User: A tryptophan sits in a loop at the site on this target, an IclR-ED domain-containing protein from Bosea sp. Tri-44. The binder is a nanobody, and both chains are numbered sequentially.

Target, possibly a single domain: MPAIAPLMRQEATRRRVNVGLAAADGDMMVYLESFRYSPRSSFRTVVSGQRVPIELTSLGRAYLRALPQQEQIRELHVIAERRSRAWPQLEADIRASFTELETDGFCIVRWQPGVAAVAASILLPGLAPHALNMSIASSEPLPALRRTLGPWLLDLRRRCLADLEASLLPEN

Starting nanobody: QVQLVESGGGLVQPRGSLRLSCAASGFTSSIFFTSWYRQAPGKEREMVSTIDSDNGSTNYSDSVKGRFTISRDNAKNTVYLHMNSLKPEDTAVYYCNAVTRYGNPWGQGTQVTVSS

Here is the predicted structure of the unmutated complex.
Amino acid sequence: MPAIAPLMRQEATRRRVNVGLAAADGDMMVYLESFRYSPRSSFRTVVSGQRVPIELTSLGRAYLRALPQQEQIRELHVIAERRSRAWPQLEADIRASFTELETDGFCIVRWQPGVAAVAASILLPGLAPHALNMSIASSEPLPALRRTLGPWLLDLRRRCLADLEASLLPEN
Amino acid sequence: QVQLVESGGGLVQPRGSLRLSCAASGFTSSIFFTSWYRQAPGKEREMVSTIDSDNGSTNYSDSVKGRFTISRDNAKNTVYLHMNSLKPEDTAVYYCNAVTRYGNPWGQGTQVTVSS
């Protein structure tokens, strides 16, 4: 989706964070757009086409929460079968993320070492939900990161939705 | 809680082979992925390989594809990195990492040195 790429790139630079847009493919979220901040030589990069697990990431949980109820139930059953050993605890974590999404508009997860990400869904007409994220290399506690990354993500999401509405009027 | 202990590092000649072990203890059923990372002197720690604890799916960085193989022994709660065709640029401290429900612990690392 190129219509929001300039906003994403600008925000990644301005906030010194990574910004991405992803869609689901099988049991993974796949980055369709990814803009890494290029700071010093000392951070990990998420590139276009990289895949992350739906059930363990803020991206994937935002996608799941945005599904129609029957599809959400089916996806959760597939995850439960795959992750049966840990499902009771994993389900609780996913539902806590759903509560975050419902009350705060985003969820935050640290799924890889030293990287935290906030995410929220983006709904496109006729397509499955997409997810927008911001991630940062940081060991700070999640409550502290939520206070900065959350508002930044929600502001970016609002601006992206406005541009998407404008771009859809003329087709494509 | 999950604890990880790496072993198997050492000095090896180019084109040689080495097997690293990452033994997990504690709440090992909470592990979703186990990964090997490495850190060469003066460089950032980088992902080498990852294995999914439930379905066994594996992933490799481009720099090691075809030369390294990650595997697991669930009975021993141990993940292995089989390193073949070693090059001097593979010289690094190798770290094991787990993605769990409770956090992402690291092992202490094991040194691999490939002589030039």

What kind of evidence do we have?

Expert: Every structure and binding outcome here is a computer prediction, with nothing measured. Each variant is built on and compared with the best design so far, the reference.

User: Give me a call on leucine in place of Arg101, in CDR3: keep, cut, or indifferent?

Expert: Keep; predicted binding improves. The starting nanobody has no reliable placement, whereas Leu101 now rests against the target's Ala86, Gln89 and Leu90. A hydrophobic side chain probably suits this patch better than a positive charge, especially with target arginines nearby. This becomes the reference.

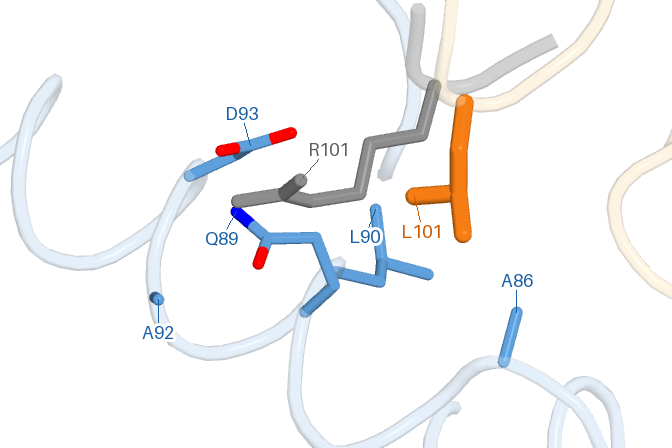
Leucine in place of Arg101 near Ala86, Gln89 and Leu90, with the old side chain gray, the new one orange and target residues blue. These views use one predicted model apiece and draw its polar contacts as dashes; the text counts only contacts that most of the models share.

User: Does the variant with tyrosine in place of Phe33, in CDR1, show enhanced affinity over the reference?

Expert: No, predicted affinity is greatly diminished. Phe33 lies against the target's Pro53, Leu56 and Trp111, and the variant has no dependable pose. The added hydroxyl may be costly in such nonpolar surroundings.

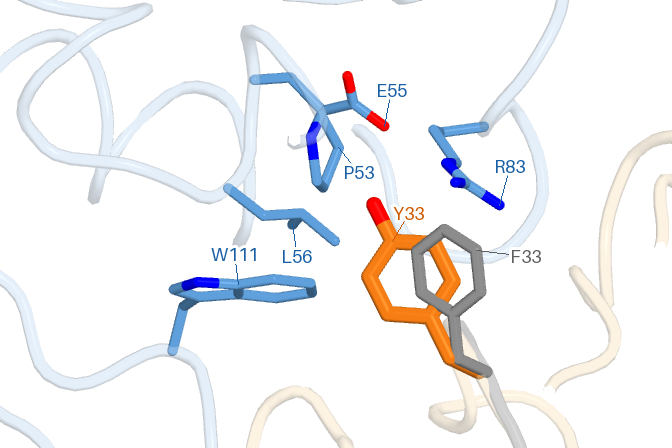
Tyrosine in place of Phe33, overlaid on the reference pose near Pro53, Leu56 and Trp111.

User: Weaker or stronger: the binder with alanine in place of Phe32?

Expert: Much weaker, by prediction. This CDR1 ring touches the target's Leu56, Arg83, Ala86 and Leu90. Alanine's methyl group probably cannot fill that space, and no convincing complex emerges.

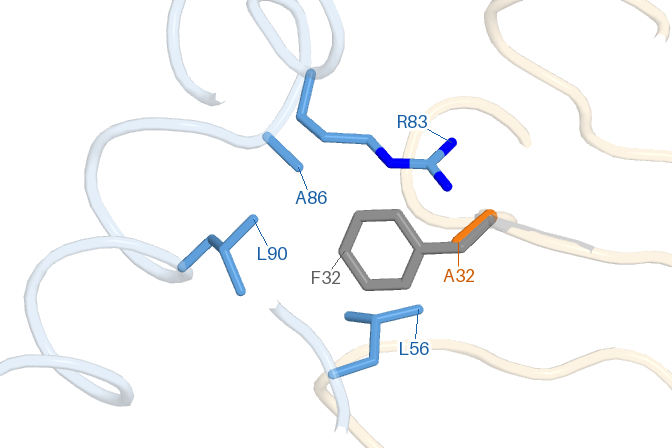
Alanine in place of Phe32, overlaid on the reference pose near Leu56, Arg83, Ala86 and Leu90.

User: Label this variant as gain, loss, or neutral for binding: valine in place of Ser29, tyrosine in place of Asp52 and glutamine in place of Asp54.

Expert: A large predicted loss, with no settled pose. Ser29 in CDR1 only grazes the target's Arg85 and Ala86. In CDR2, however, Asp52 forms a salt bridge to the target's Arg83, and Asp54 to Arg83 and Arg85. Removing both negative charges is a likely cause, though the changes cannot be separated.

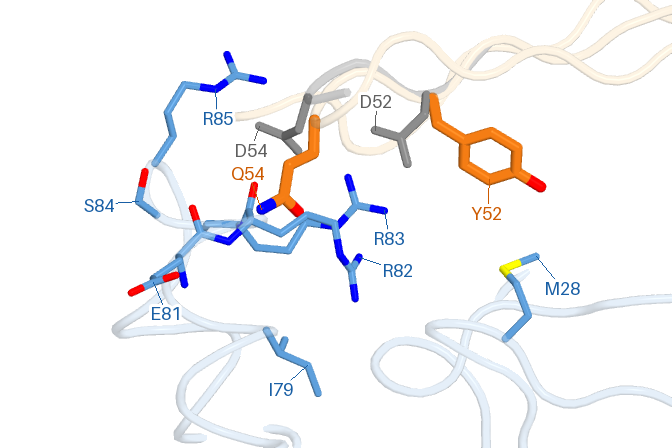
Tyrosine in place of Asp52 and glutamine in place of Asp54, overlaid on the reference pose near Arg83 and Arg85.

User: Keep, cut, or indifferent: threonine in place of Ser29, histidine in place of Phe32 and phenylalanine in place of Val99?

Expert: Cut; modelled binding worsens sharply, and the placement becomes uncertain. Histidine puts a polar ring into Phe32's largely hydrophobic niche, while phenylalanine adds bulk where Val99 of CDR3 meets the target's Trp111. Either could hurt, and Thr29 cannot be cleared.

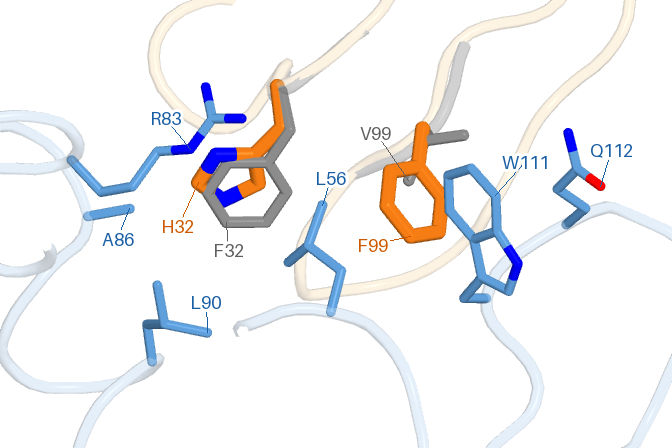
Histidine in place of Phe32 and phenylalanine in place of Val99, overlaid on the reference pose near Leu56, Leu90 and Trp111.

User: Is affinity enhanced with glutamate in place of Asp52?

Expert: No, computed affinity is far lower, and no pose is reliable. Glutamate keeps the charge but adds a methylene, which suggests that the salt bridge to the target's Arg83 depends on aspartate's shorter reach.

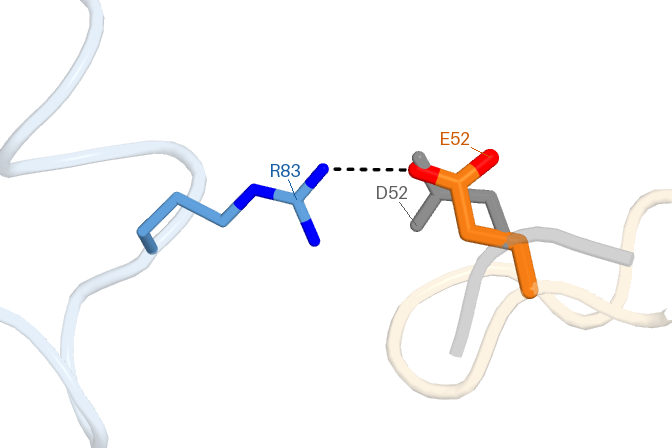
Glutamate in place of Asp52, beside the target's Arg83.

User: Weaker or stronger with tyrosine in place of Phe32?

Expert: Far weaker in the prediction, with no firm placement. The ring survives, so aromaticity alone is not enough. The niche by the target's Leu56 and Leu90 seems to need both phenylalanine's size and its lack of polar groups.

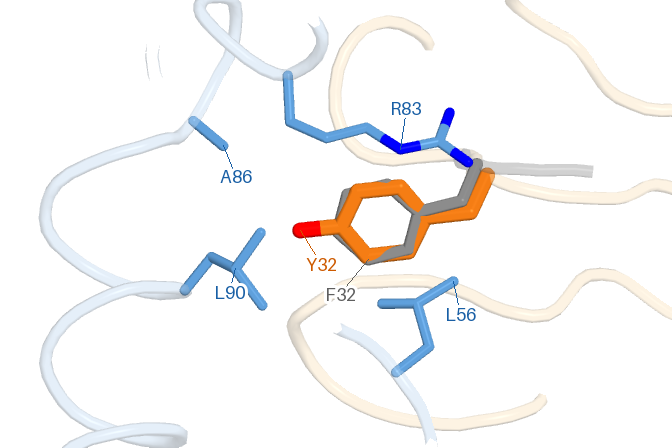
Tyrosine in place of Phe32, among Leu56, Arg83, Ala86 and Leu90.

User: Gain, loss, or neutral: arginine in place of Ser29, serine in place of Asp52 and phenylalanine in place of Leu101?

Expert: A heavy predicted loss, leaving the pose undefined. Arg29 would bring positive charge toward the target's Arg85, Ser52 cannot form the salt bridge to Arg83, and Phe101 reshapes the contact around Leu90. Any of these might contribute.

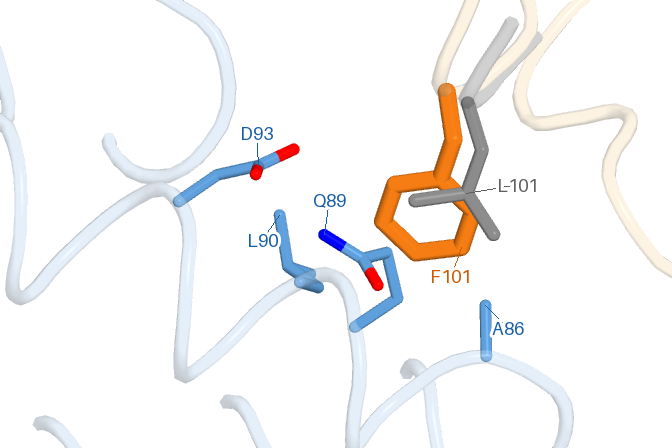
Phenylalanine in place of Leu101, overlaid on the reference pose near Ala86, Gln89 and Leu90.

User: What is your call on glutamine in place of Asn104, in CDR3?

Expert: Indifferent; predicted binding is about flat. Asn104 hydrogen-bonds to the backbone of the target's Trp111 and touches Pro113. The longer glutamine bonds to the Arg110 backbone instead and lies along Trp111, Gln112 and Pro113. The binder's Glu44 also gains a salt bridge to the target's Arg40, with no net benefit. Either amide seems to serve, and the reference keeps Asn104.

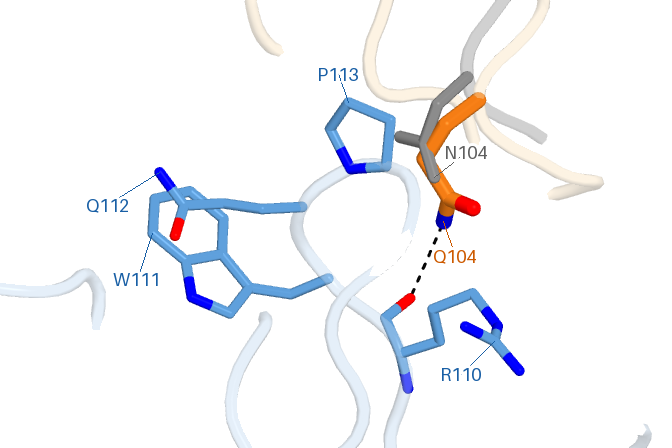
Glutamine in place of Asn104, beside Arg110, Trp111, Gln112 and Pro113.

User: Does leucine in place of Asp54 enhance affinity?

Expert: No, it is predicted to fall steeply, and the complex loses its definition. Leucine is branched like aspartate but cannot pair with the target's Arg83 and Arg85. As a lone change, it points to the carboxylate itself as important.

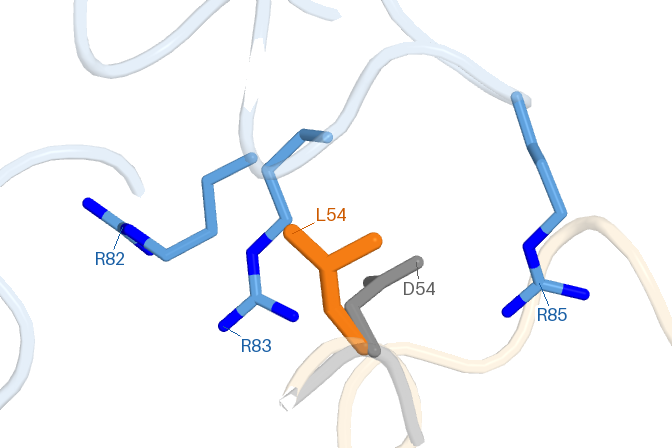
Leucine in place of Asp54, overlaid on the reference pose near Arg83 and Arg85.

User: Weaker or stronger: tryptophan in place of Phe33, asparagine in place of Asp52 and proline in place of Leu101?

Expert: Much weaker as modelled, without a trustworthy pose. Tryptophan may crowd the target's Pro53 and Trp111, asparagine removes a charge facing Arg83, and proline constrains CDR3 while giving up leucine's reach. Their shares of the loss are unknown.

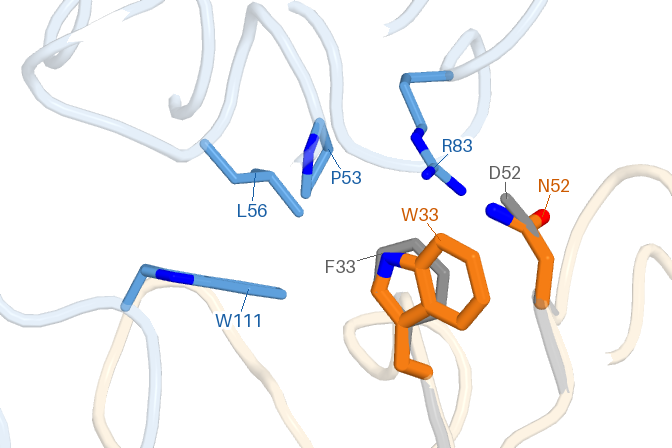
Tryptophan in place of Phe33 and asparagine in place of Asp52, overlaid on the reference pose near Pro53, Arg83 and Trp111.

User: How would you label isoleucine in place of Phe33, asparagine in place of Asp52 and serine in place of Asn55?

Expert: A large computed loss, with no clear placement. Isoleucine is hydrophobic but offers no flat ring to the target's Trp111, and Asn52 again lacks the charge for Arg83. Asn55 in CDR2 only brushes the target's Asp27 and Arg82, so its replacement is the least obvious suspect.

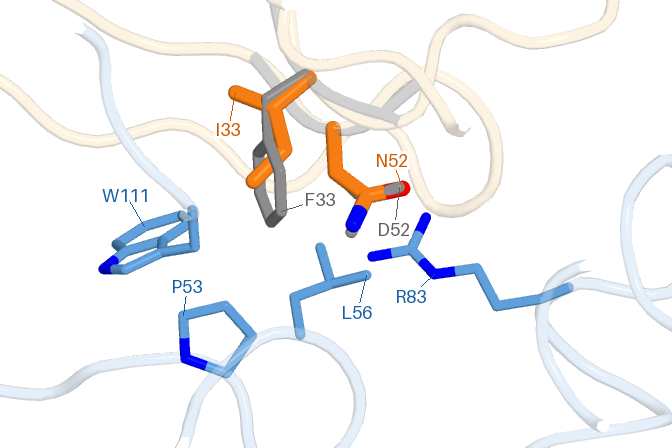
Isoleucine in place of Phe33 and asparagine in place of Asp52, overlaid on the reference pose near Leu56, Arg83 and Trp111.

User: Keep, cut, or indifferent: methionine in place of Ser30, in CDR1?

Expert: Keep; modelled binding improves. Ser30 makes no lasting contact, while methionine reaches the target's Ala86 and Gln89. The binder's Leu101 meanwhile trades Ala86 for Asp93. The long nonpolar side chain probably extends the packed surface, and this variant becomes the reference.

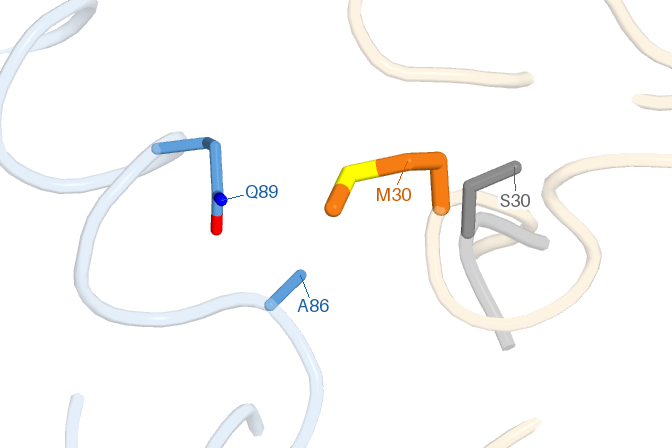
Methionine in place of Ser30, beside Ala86 and Gln89.

User: Is affinity enhanced with glutamine in place of Met30?

Expert: No, it is strongly diminished in the prediction. Glutamine merely skims the target's Arg85 and Ala86. Elsewhere, the binder's Asn97 loses contact with Pro113, and Leu101 with Asp93. With length roughly unchanged, methionine's nonpolar character looks like the useful feature.

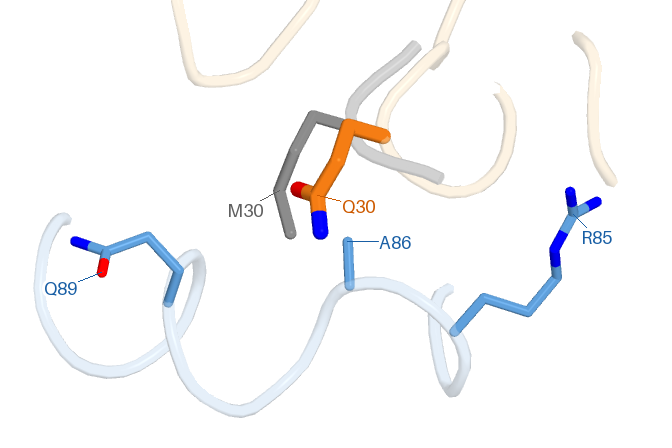
Glutamine in place of Met30, near Arg85, Ala86 and Gln89.

User: Weaker or stronger: aspartate in place of Ser29, tyrosine in place of Phe33 and glutamate in place of Ser53?

Expert: Predicted to be far weaker. Asp29 gains a salt bridge and a backbone hydrogen bond to the target's Arg85. Tyr33 holds the old ring contacts and hydrogen-bonds to Arg83, while Glu53 in CDR2, like serine, hardly meets Arg85. But the binder's Phe32 loses Leu90, and Leu101 loses Asp93, so the new polar bonds may come at the expense of packing. Tyr33 is a suspect, given its earlier result alone.

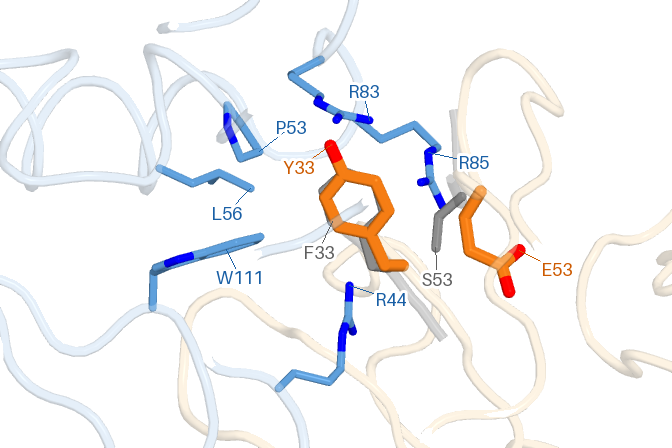
Tyrosine in place of Phe33 and glutamate in place of Ser53, near Leu56, Arg83, Arg85 and Trp111.

User: Gain, loss, or neutral: aspartate in place of Ser29, threonine in place of Val99 and lysine in place of Tyr102?

Expert: A predicted gain. Asp29 lies against the target's Arg85 and forms a salt bridge with it. Thr99, shaped like valine, preserves the Trp111 contact. In CDR3, Tyr102 only grazed Gln89 and Lys102 makes no persistent contact, while Met30 lets go of Ala86. The salt bridge is a plausible contributor, but no variant isolates it. All three changes enter the reference.

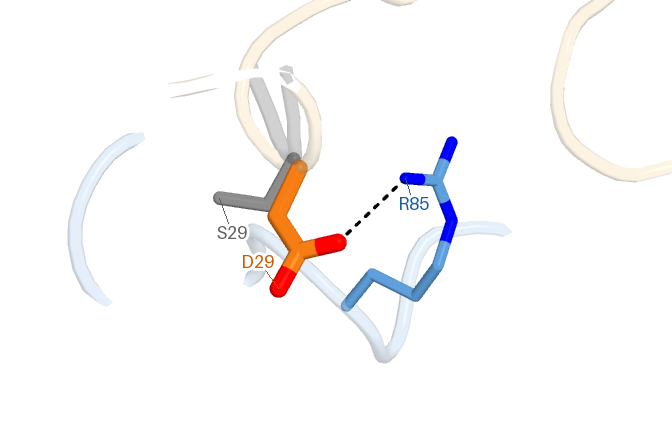
Aspartate in place of Ser29, beside the target's Arg85.

User: Give me a call on threonine in place of Ile31, aspartate in place of Asn55 and phenylalanine in place of Leu101.

Expert: Cut; computed binding worsens greatly. Thr31 in CDR1 retains the backbone hydrogen bond to the target's Arg85, Phe101 still touches Gln89, Leu90 and Asp93, and Met30 regains Ala86. However, Asp55 sits close to the target's Asp27, and Asp29 loses its salt bridge. Repulsion and that lost pairing could explain the drop, though no single change can be blamed.

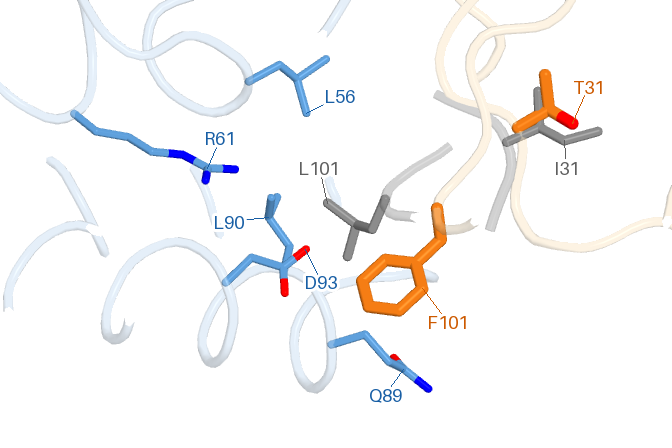
Threonine in place of Ile31 and phenylalanine in place of Leu101, near Gln89, Leu90 and Asp93.

User: Is affinity enhanced with asparagine in place of Thr28, tyrosine in place of Ser53 and methionine in place of Leu101?

Expert: No, predicted affinity is much diminished. Asn28 in CDR1 loses threonine's faint contact with the target's Arg85, Tyr53 only skims that arginine, and Met101 keeps Gln89 and Leu90 but not Asp93. The binder shifts: Met30 moves from Gln89 to Arg85 and Ala86, Phe33 meets Arg83, Phe32 leaves Leu90, and Asp29's salt bridge breaks. The contacts do not reveal which change drives the shift.

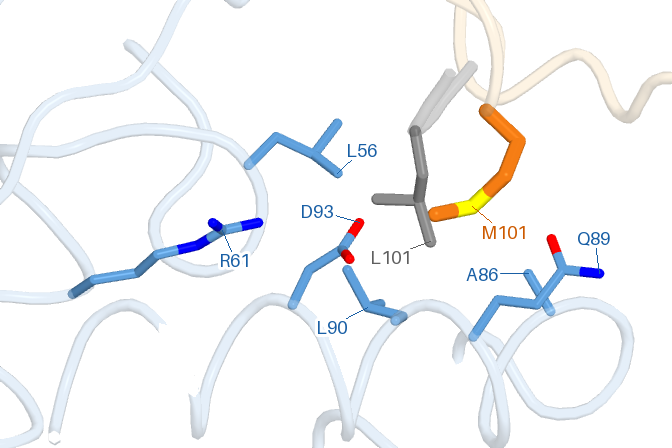
Methionine in place of Leu101, near Gln89, Leu90 and Asp93.

User: Which design is best overall?

Expert: The one carrying Asp29, Met30, Thr99, Leu101 and Lys102. It is predicted to bind far better than the start, with a confidently modelled interface.

Its sequence: QVQLVESGGGLVQPRGSLRLSCAASGFTDMIFFTSWYRQAPGKEREMVSTIDSDNGSTNYSDSVKGRFTISRDNAKNTVYLHMNSLKPEDTAVYYCNATTLKGNPWGQGTQVTVSS

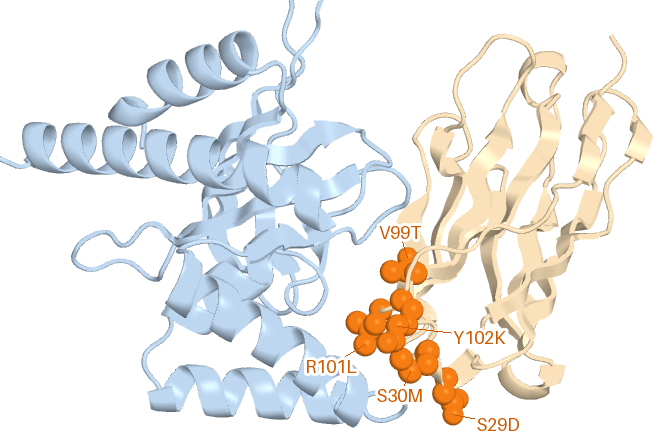
The final complex, with the target pale blue, the binder pale orange and side chains that differ from the start as orange spheres.

User: What does this target want from a binder?

Expert: The predictions favor a hydrophobic center flanked by negative charge. The binder's Phe32 sits by the target's Leu56 and Leu90, and Phe33 by Pro53, Leu56 and Trp111. Leu101 and Met30 add nonpolar side chains along the surface around Gln89.

The target's Arg83 and Arg85 favor aspartates at binder positions 52 and 54, and probably 29, while the Ile31 backbone hydrogen-bonds to Arg85. The target's loop from Trp111 to Pro113 accepts a compact residue at binder position 99 and either amide at 104, with Asn97 and framework Trp106 against Pro113.

The predictions disfavor shrinking Phe32, adding a hydroxyl to either phenylalanine, lengthening Asp52, neutralizing Asp54, and putting glutamine at 30 or arginine at 101. An acid at 55, near the target's Asp27, also looks risky, though it appears only alongside other changes.